# Mutating a minibinder against a bacterial UspA domain-containing protein

Target sequence: MATLLYPTRGGDTTYRNQDRACDLAKELGADILLLYVGNVHFLDHIAGPVHVEVLQKELDEMAEFLLAVAEERVQKSGVKAKRLIKHGGFREALKETIQEFGVSAVVLGRPAHDTALTTIEYISNIAKSIPAELNIESFVVHEGQIVEHYQPSTTENTE

Starting binder: DESDPARKLEVKFQLFLRAVGRNSRDPKSIEEYKAEVLEALEQTEFTTEEGKKFKDFILDILLQFE

The predicted pose of the binder on its target:
Amino acid sequence: MATLLYPTRGGDTTYRNQDRACDLAKELGADILLLYVGNVHFLDHIAGPVHVEVLQKELDEMAEFLLAVAEERVQKSGVKAKRLIKHGGFREALKETIQEFGVSAVVLGRPAHDTALTTIEYISNIAKSIPAELNIESFVVHEGQIVEHYQPSTTENTE
Amino acid sequence: DESDPARKLEVKFQLFLRAVGRNSRDPKSIEEYKAEVLEALEQTEFTTEEGKKFKDFILDILLQFE
Repeated sequence: MATLLYPTRGGDTTYRNQDRACDLAKELGADILLLYVGNVHFLDHIAGPVHVEVLQKELDEMAEFLLAVAEERVQKSGVKAKRLIKHGGFREALKETIQEFGVSAVVLGRPAHDTALTTIEYISNIAKSIPAELNIESFVVHEGQIVEHYQPSTTENTE
Repeated sequence: DESDPARKLEVKFQLFLRAVGRNSRDPKSIEEYKAEVLEALEQTEFTTEEGKKFKDFILDILLQFE
């Protein structure tokens, strides 16, 4: 059984893209792994370690709640789902998860506009790099539509 | 840096996150917590790159809740 990785924050605004990821999972015969990446290291310069730890705890509790609701929605659509929370950098968390869980495809949501954590260009660049580095396909979704799709090139040391 | 304004904003954001992520007998609604975070954002000046990222991070989270 294949596994499709869908990084998400959860919440109603993510569900159009999540539903498209569910459609892809059905097409690929895949389960969905919902991943939330908690990345607060940029706060080390604003708040002391105690403040960062408190904020991280509250974010984790929110993320667990939102992912549980998202997971239930995926399962009601007829797709098996699991959820995972990781801390640290987004790119590193994706790569680690892809390798650890034998992920066969990644679906990335495109932001409506650039944010401190995620830019349109950053998401596109990650999507482009995944097939070459990890030999799986990647998709970018926006407003419930696939807007980018990248596949592994055939690795031929051809004759 | 602006430790006092950023700390006040941090506290408001923590209360919002707590309201979303936990069962609570809090009489204040999620929308009221969100409004307080937005007000604190408007009253905080962000002069460092890290501060601007914190602002964008908060706004990104709040977009999940109408």

All structures and effects on binding described here were computed, and none has been tested experimentally.

## Step 1: R18K+D60N

R18K+D60N was predicted to destabilize the starting complex severely. Binder R18 in helix 1 had formed a salt bridge with target E58, and binder D60 in helix 3 another with target R9. The variant had no reliable pose. Neutralizing D60 or shortening the reach of R18 could each have been responsible.

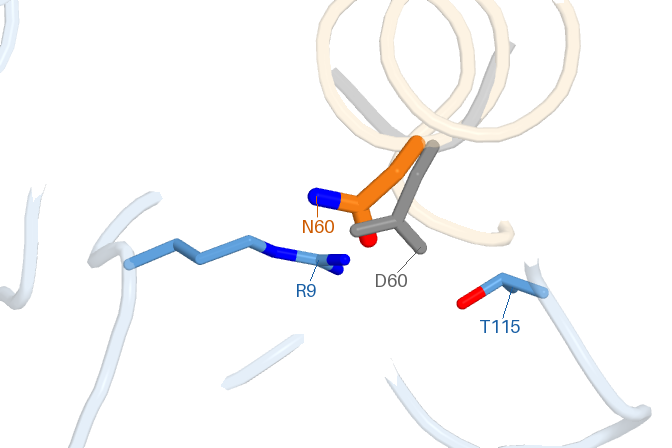
D60N overlaid on the earlier pose near target R9 and T115, with the old side chain gray, the new one orange and target residues blue. These views use one predicted model apiece and draw its polar contacts as dashes; the description keeps to bonds found in a majority of the models.

## Step 2: E10Q+F57Y

A large drop in affinity was expected from E10Q+F57Y. Binder E10 had hydrogen-bonded to target H51, while binder F57 lay against target F42, L59 and L117. Those nonpolar neighbors may suit a tyrosine hydroxyl poorly, but the new pose was too uncertain to tell.

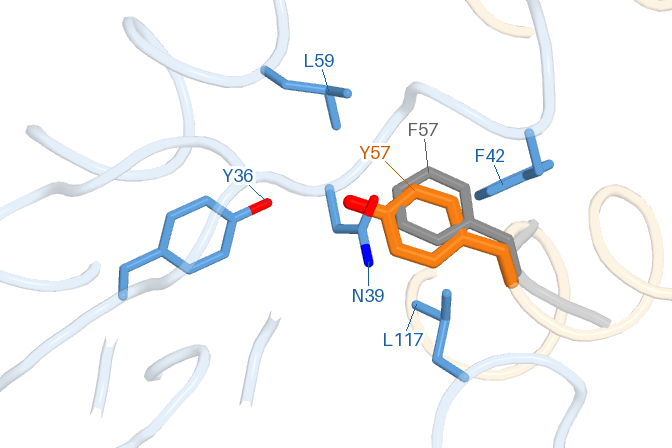
F57Y superimposed on the earlier pose among target F42, L59 and L117.

## Step 3: G21R

G21R was predicted to stabilize the complex and entered the working design. In binder helix 1, glycine had only grazed target E61, M62 and F65. Arginine formed salt bridges with target E58 and E61 and rested against F65. Its positive tip and long aliphatic stem probably suited this mix of acidic and aromatic groups.

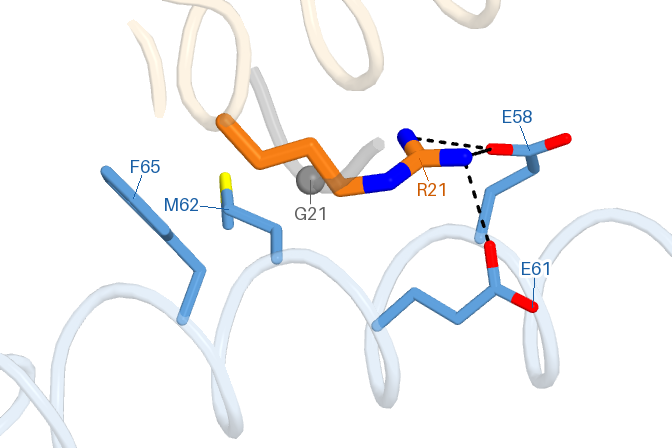
G21R beside target E58, E61, M62 and F65.

## Step 4: R7H+L17V+F57L

R7H+L17V+F57L was expected to hurt badly, and its placement was unreliable. Binder R7 had contacted target P49 and H51, binder L17 target E58, L59 and M62, and binder F57 target V40, F42, L59 and L117. Every replacement was smaller, so lost reach may have mattered at any of these sites.

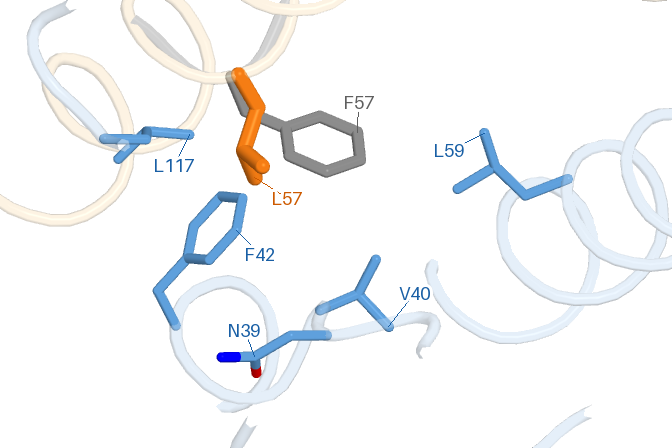
F57L overlaid on the earlier pose near target V40, F42, L59 and L117.

## Step 5: E50G

On its own, E50G was predicted to destabilize the complex greatly, leaving no dependable pose. Binder E50 had leaned on target H45 and I46. Glycine offers no side chain for such packing, and its flexibility may also have loosened binder helix 3.

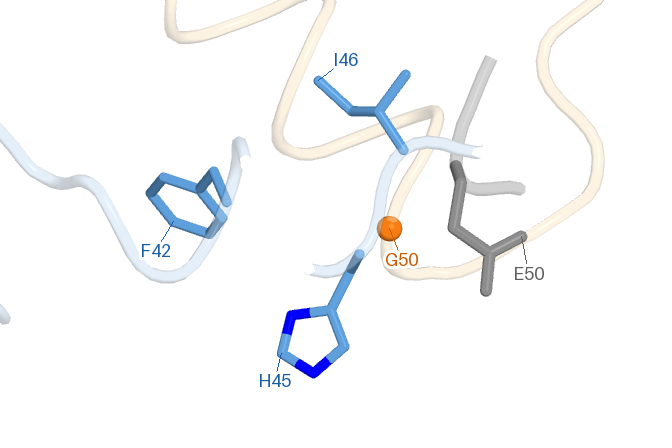
E50G with target F42, H45 and I46.

## Step 6: A6K+E50D+D60S

A6K+E50D+D60S was expected to reduce affinity. Binder K6 lost alanine's contact with target P49, and the shorter D50 reached target H45 but no longer I46. Binder S60 gave up the salt bridge to target R9 and the hydrogen bond to T115, and only brushed L117. Any of these losses could have contributed.

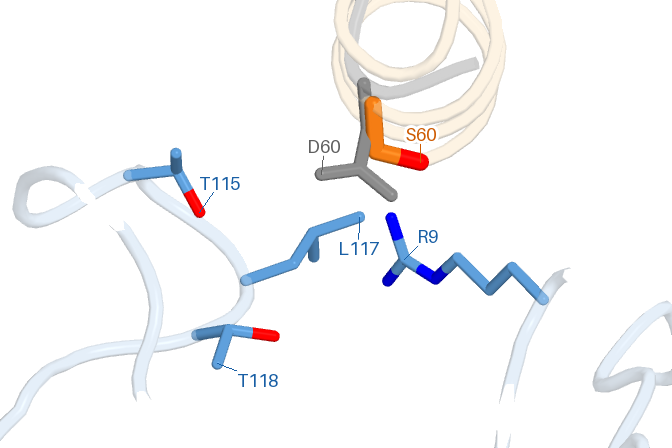
D60S near target R9, T115 and L117.

## Step 7: R7L+E10D+F57Y

With R7L+E10D+F57Y, the complex was predicted to be far less stable, and no trustworthy pose emerged. Binder R7 and E10 had both hydrogen-bonded to target H51, with E10 also reaching its backbone. Leucine's side chain cannot make such bonds, and aspartate may fall short. As in step 2, F57Y accompanied an E10 mutation, so its own effect stayed unresolved.

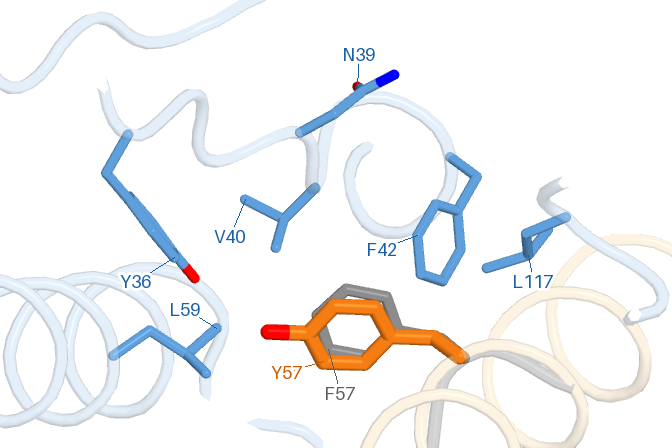
F57Y laid onto the earlier pose beside target V40, F42, L59 and L117.

## Step 8: Q14S+R21V+F54N

Q14S+R21V+F54N was expected to hurt. Binder S14 gained a hydrogen bond to target E58, but binder V21 lacked arginine's salt bridges. Binder F54 had covered target F42, L43, I46, V50 and L55, of which asparagine kept only F42. Contacts also shifted elsewhere, with binder F13 leaving target L55. The losses apparently outweighed the gains.

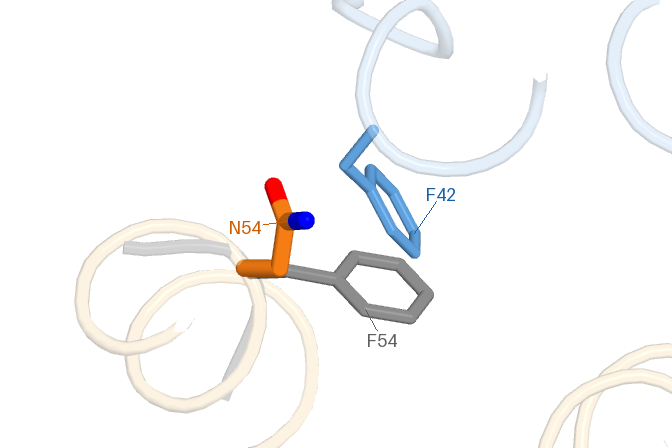
F54N next to target F42, with the old binder laid onto the new pose.

## Step 9: E50F+F54D

Affinity was expected to fall sharply with E50F+F54D, which could not be placed reliably. Aspartate at binder position 54 would put a charge against the hydrophobic patch around target L43 and I46, a plausible penalty. The bulky binder F50 might also have fitted poorly by target H45.

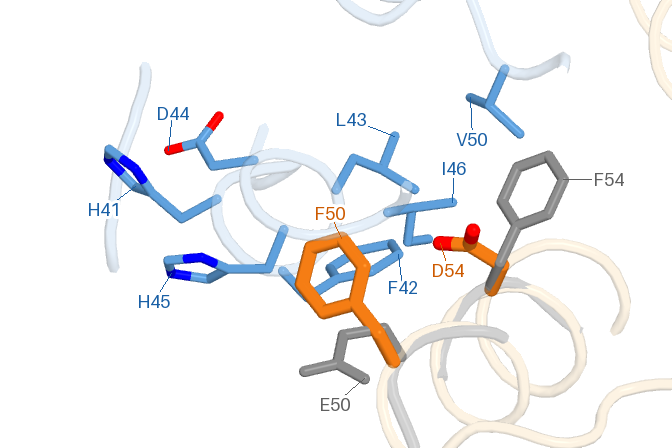
E50F+F54D overlaid on the earlier pose near target F42, L43, H45 and I46.

## Step 10: R7K+F13W+V20W

R7K+F13W+V20W was predicted to destabilize the complex strongly. Binder F13 had touched target L55, and binder V20 target M62 and L66. Tryptophan may have been too large at either site, and lysine may have missed arginine's hydrogen bond to target H51. Without a credible pose, the cause remained open.

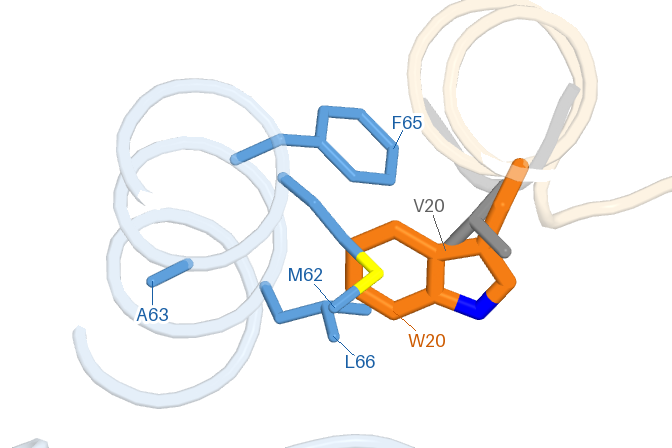
V20W superimposed on the earlier pose beside target M62, F65 and L66.

## Step 11: Q14I+K55R+I58V

Q14I+K55R+I58V was expected to enhance affinity, and all three mutations joined the working design. Binder Q14 had scarcely reached the target, whereas isoleucine settled against target L55 and E58. Binder positions 55 and 58 made no persistent target contact before or after. Added nonpolar packing was a plausible explanation, although Q14I was never tried alone.

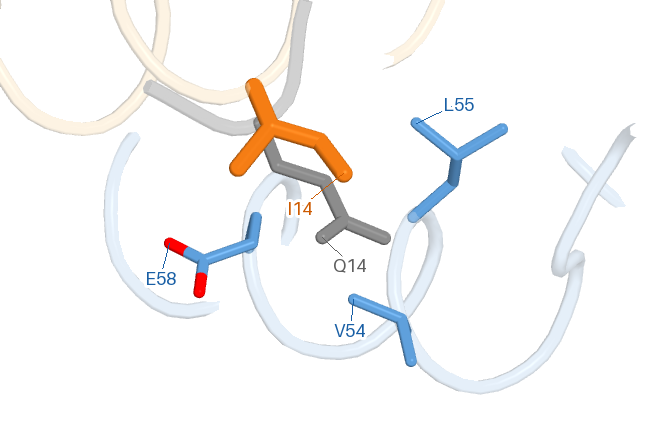
Q14I with target V54, L55 and E58.

## Step 12: I14A+R18E

I14A+R18E was expected to hurt greatly, and the binder adopted a different pose. Alanine lost the packing against target L55 and E58. Binder E18 had no lasting contact where arginine had paired with target E58. Charge repulsion and the smaller nonpolar surface may both have encouraged the move.

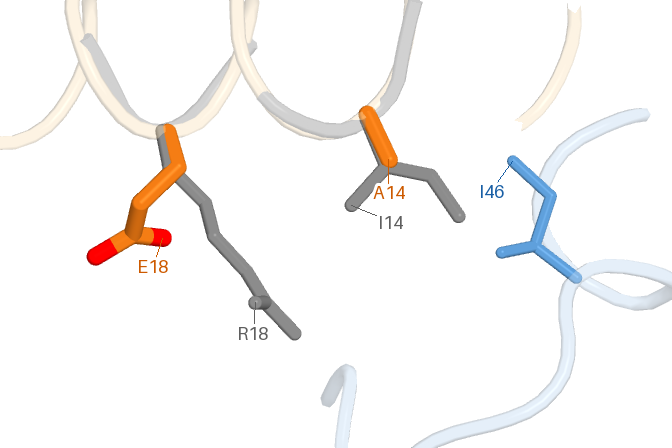
I14A+R18E and target I46, with the old binder laid onto the new pose.

## Step 13: N23G+F65Y

Substantial destabilization was predicted for N23G+F65Y. Binder Y65 still met target M62 and L66 but lost G11, and binder D60 slipped off target L117. Position 23, in a binder loop, had no steady partner in either form. These modest changes did not explain so large an effect.

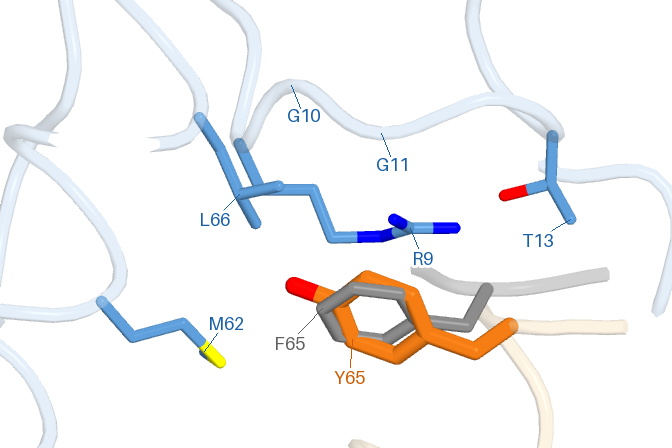
Binder F65Y near target G11, M62 and L66.

## Step 14: L17M+E50Q

L17M+E50Q was expected to help and was carried forward. Binder M17 retained target E58, L59 and M62, binder Q50 retained target I46, and binder E10 gained a contact with target L55. Flexible methionine may have fitted the target helix better, but the contacts singled out neither mutation. Position 50 apparently did not need a negative charge.

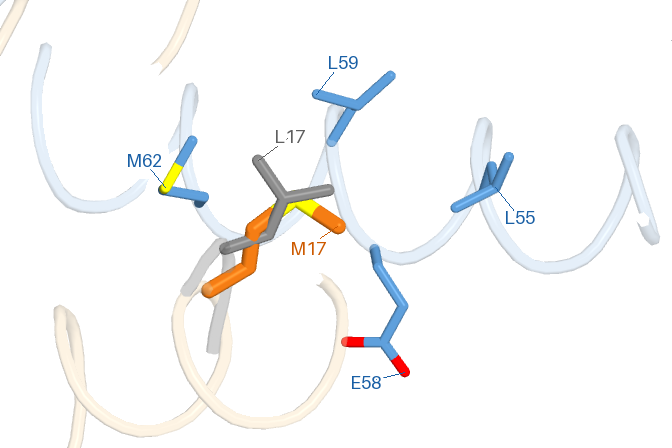
L17M against target L55, E58, L59 and M62.

## Step 15: S3D+E66D

S3D+E66D was predicted to leave stability essentially unchanged and was not kept. Near the binder's ends, D3 skimmed target P49 as serine had, and binder D66 just reached target G11. Such marginal contacts probably contributed little.

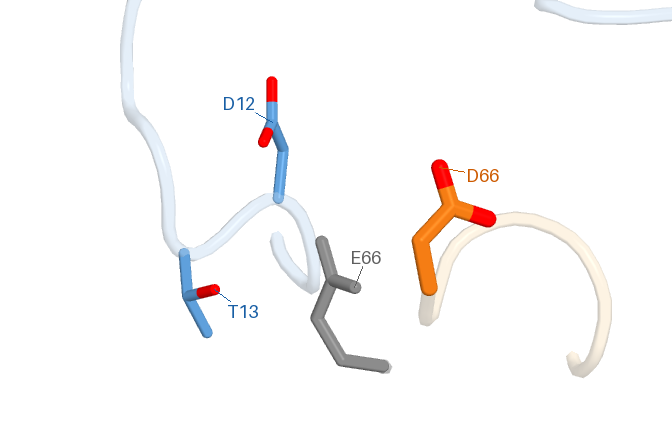
E66D near target D12 and T13.

## Step 16: Q50G

Q50G was expected to reduce affinity. Binder Q50 had rested on target I46, which glycine hardly reached. Together with step 5, this suggested that position 50 benefits from a side chain, whether for packing or for supporting its helix.

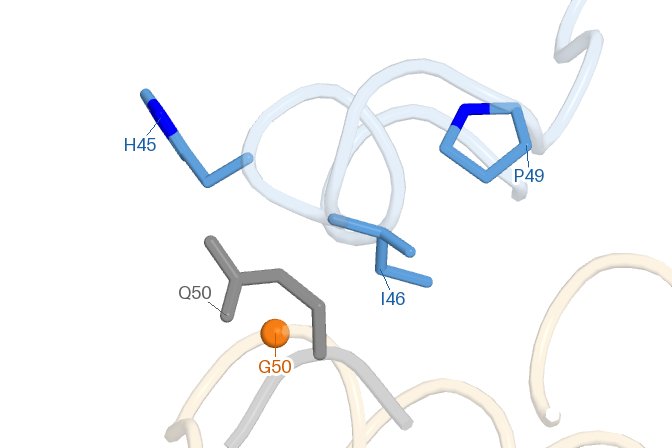
Q50G beside target H45, I46 and P49.

## Step 17: A6I+E31A

A more stable complex was predicted for A6I+E31A, which became the working design. Binder I6 kept alanine's contact with target P49, perhaps covering the ring more fully. Binder Q50 also gained target P49, while binder E10 and K53 lost target L55 and F42, respectively. Position 31 in binder helix 2 made no consistent target contact, though alanine there might have favored the fold.

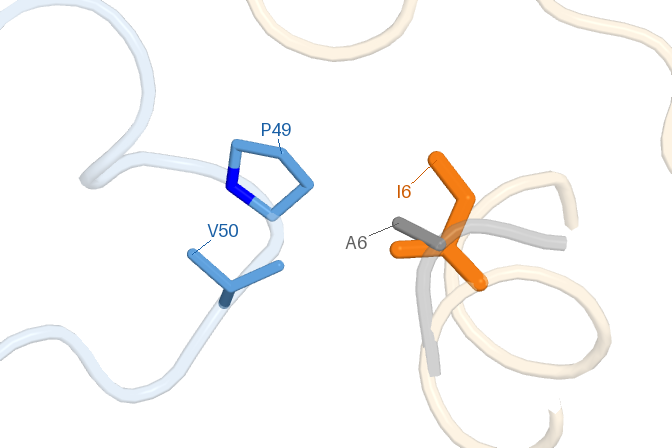
A6I with target P49 and V50.

## Step 18: F54M+D56Q+L63A

F54M+D56Q+L63A was expected to hurt and was dropped. Binder M54 kept target V50 but exchanged I46 for L43. Binder Q56 lost target A116, and binder A63 lacked the backbone hydrogen bond that L63 had made to target T13. Since alanine has the same backbone groups, that loss suggested a shift in position, as did rearranged contacts elsewhere.

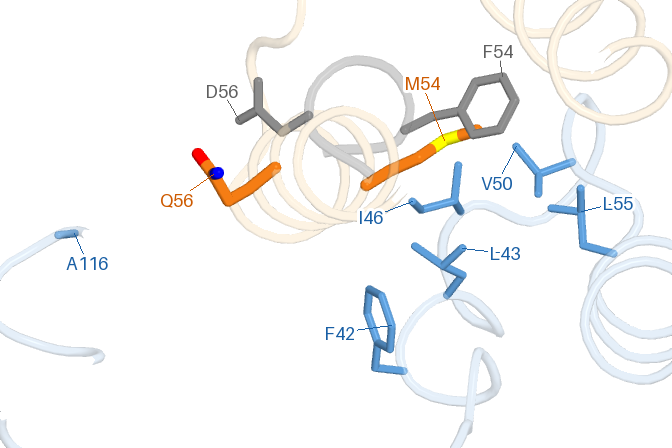
F54M+D56Q near target L43, I46, V50 and A116.

## The final design

The best design carried A6I+Q14I+L17M+G21R+E31A+E50Q+K55R+I58V. It was predicted to form a far more stable complex than the starting binder, with a confidently modeled interface.

Final binder: DESDPIRKLEVKFILFMRAVRRNSRDPKSIAEYKAEVLEALEQTEFTTEQGKKFRDFVLDILLQFE

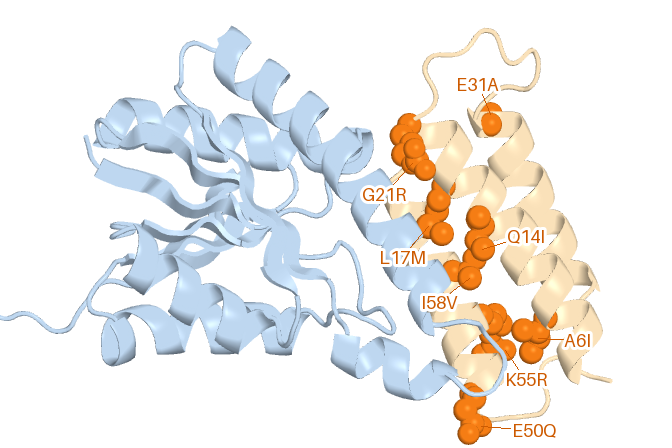
The final complex, with the target pale blue, the binder pale orange and side chains that differ from the start as orange spheres.

## What the target wants from a binder

Along binder helix 1, the predictions favored arginines at 18 and 21, facing the acidic patch of target E58 and E61. G21R was the only gain traced to a single mutation. Nonpolar binder F13, I14, M17 and V20 lined the target helix from L55 to L66. Binder I6 covered target P49, while binder R7 and E10 hydrogen-bonded to target H51.

In and after helix 3, the favored binder kept phenylalanines at 54, 57 and 65 against hydrophobic surfaces, an aspartate at 60 for target R9 and T115, and glutamine or glutamate at 50.

The predictions argued most directly against glycine at binder position 50. They also disfavored polar replacements for those phenylalanines, tryptophans at 13 and 20, charge reversal at 18, loss of charge at 60, and the replacements tried at 7 and 10. These warnings came from combined mutations, so each is less certain individually.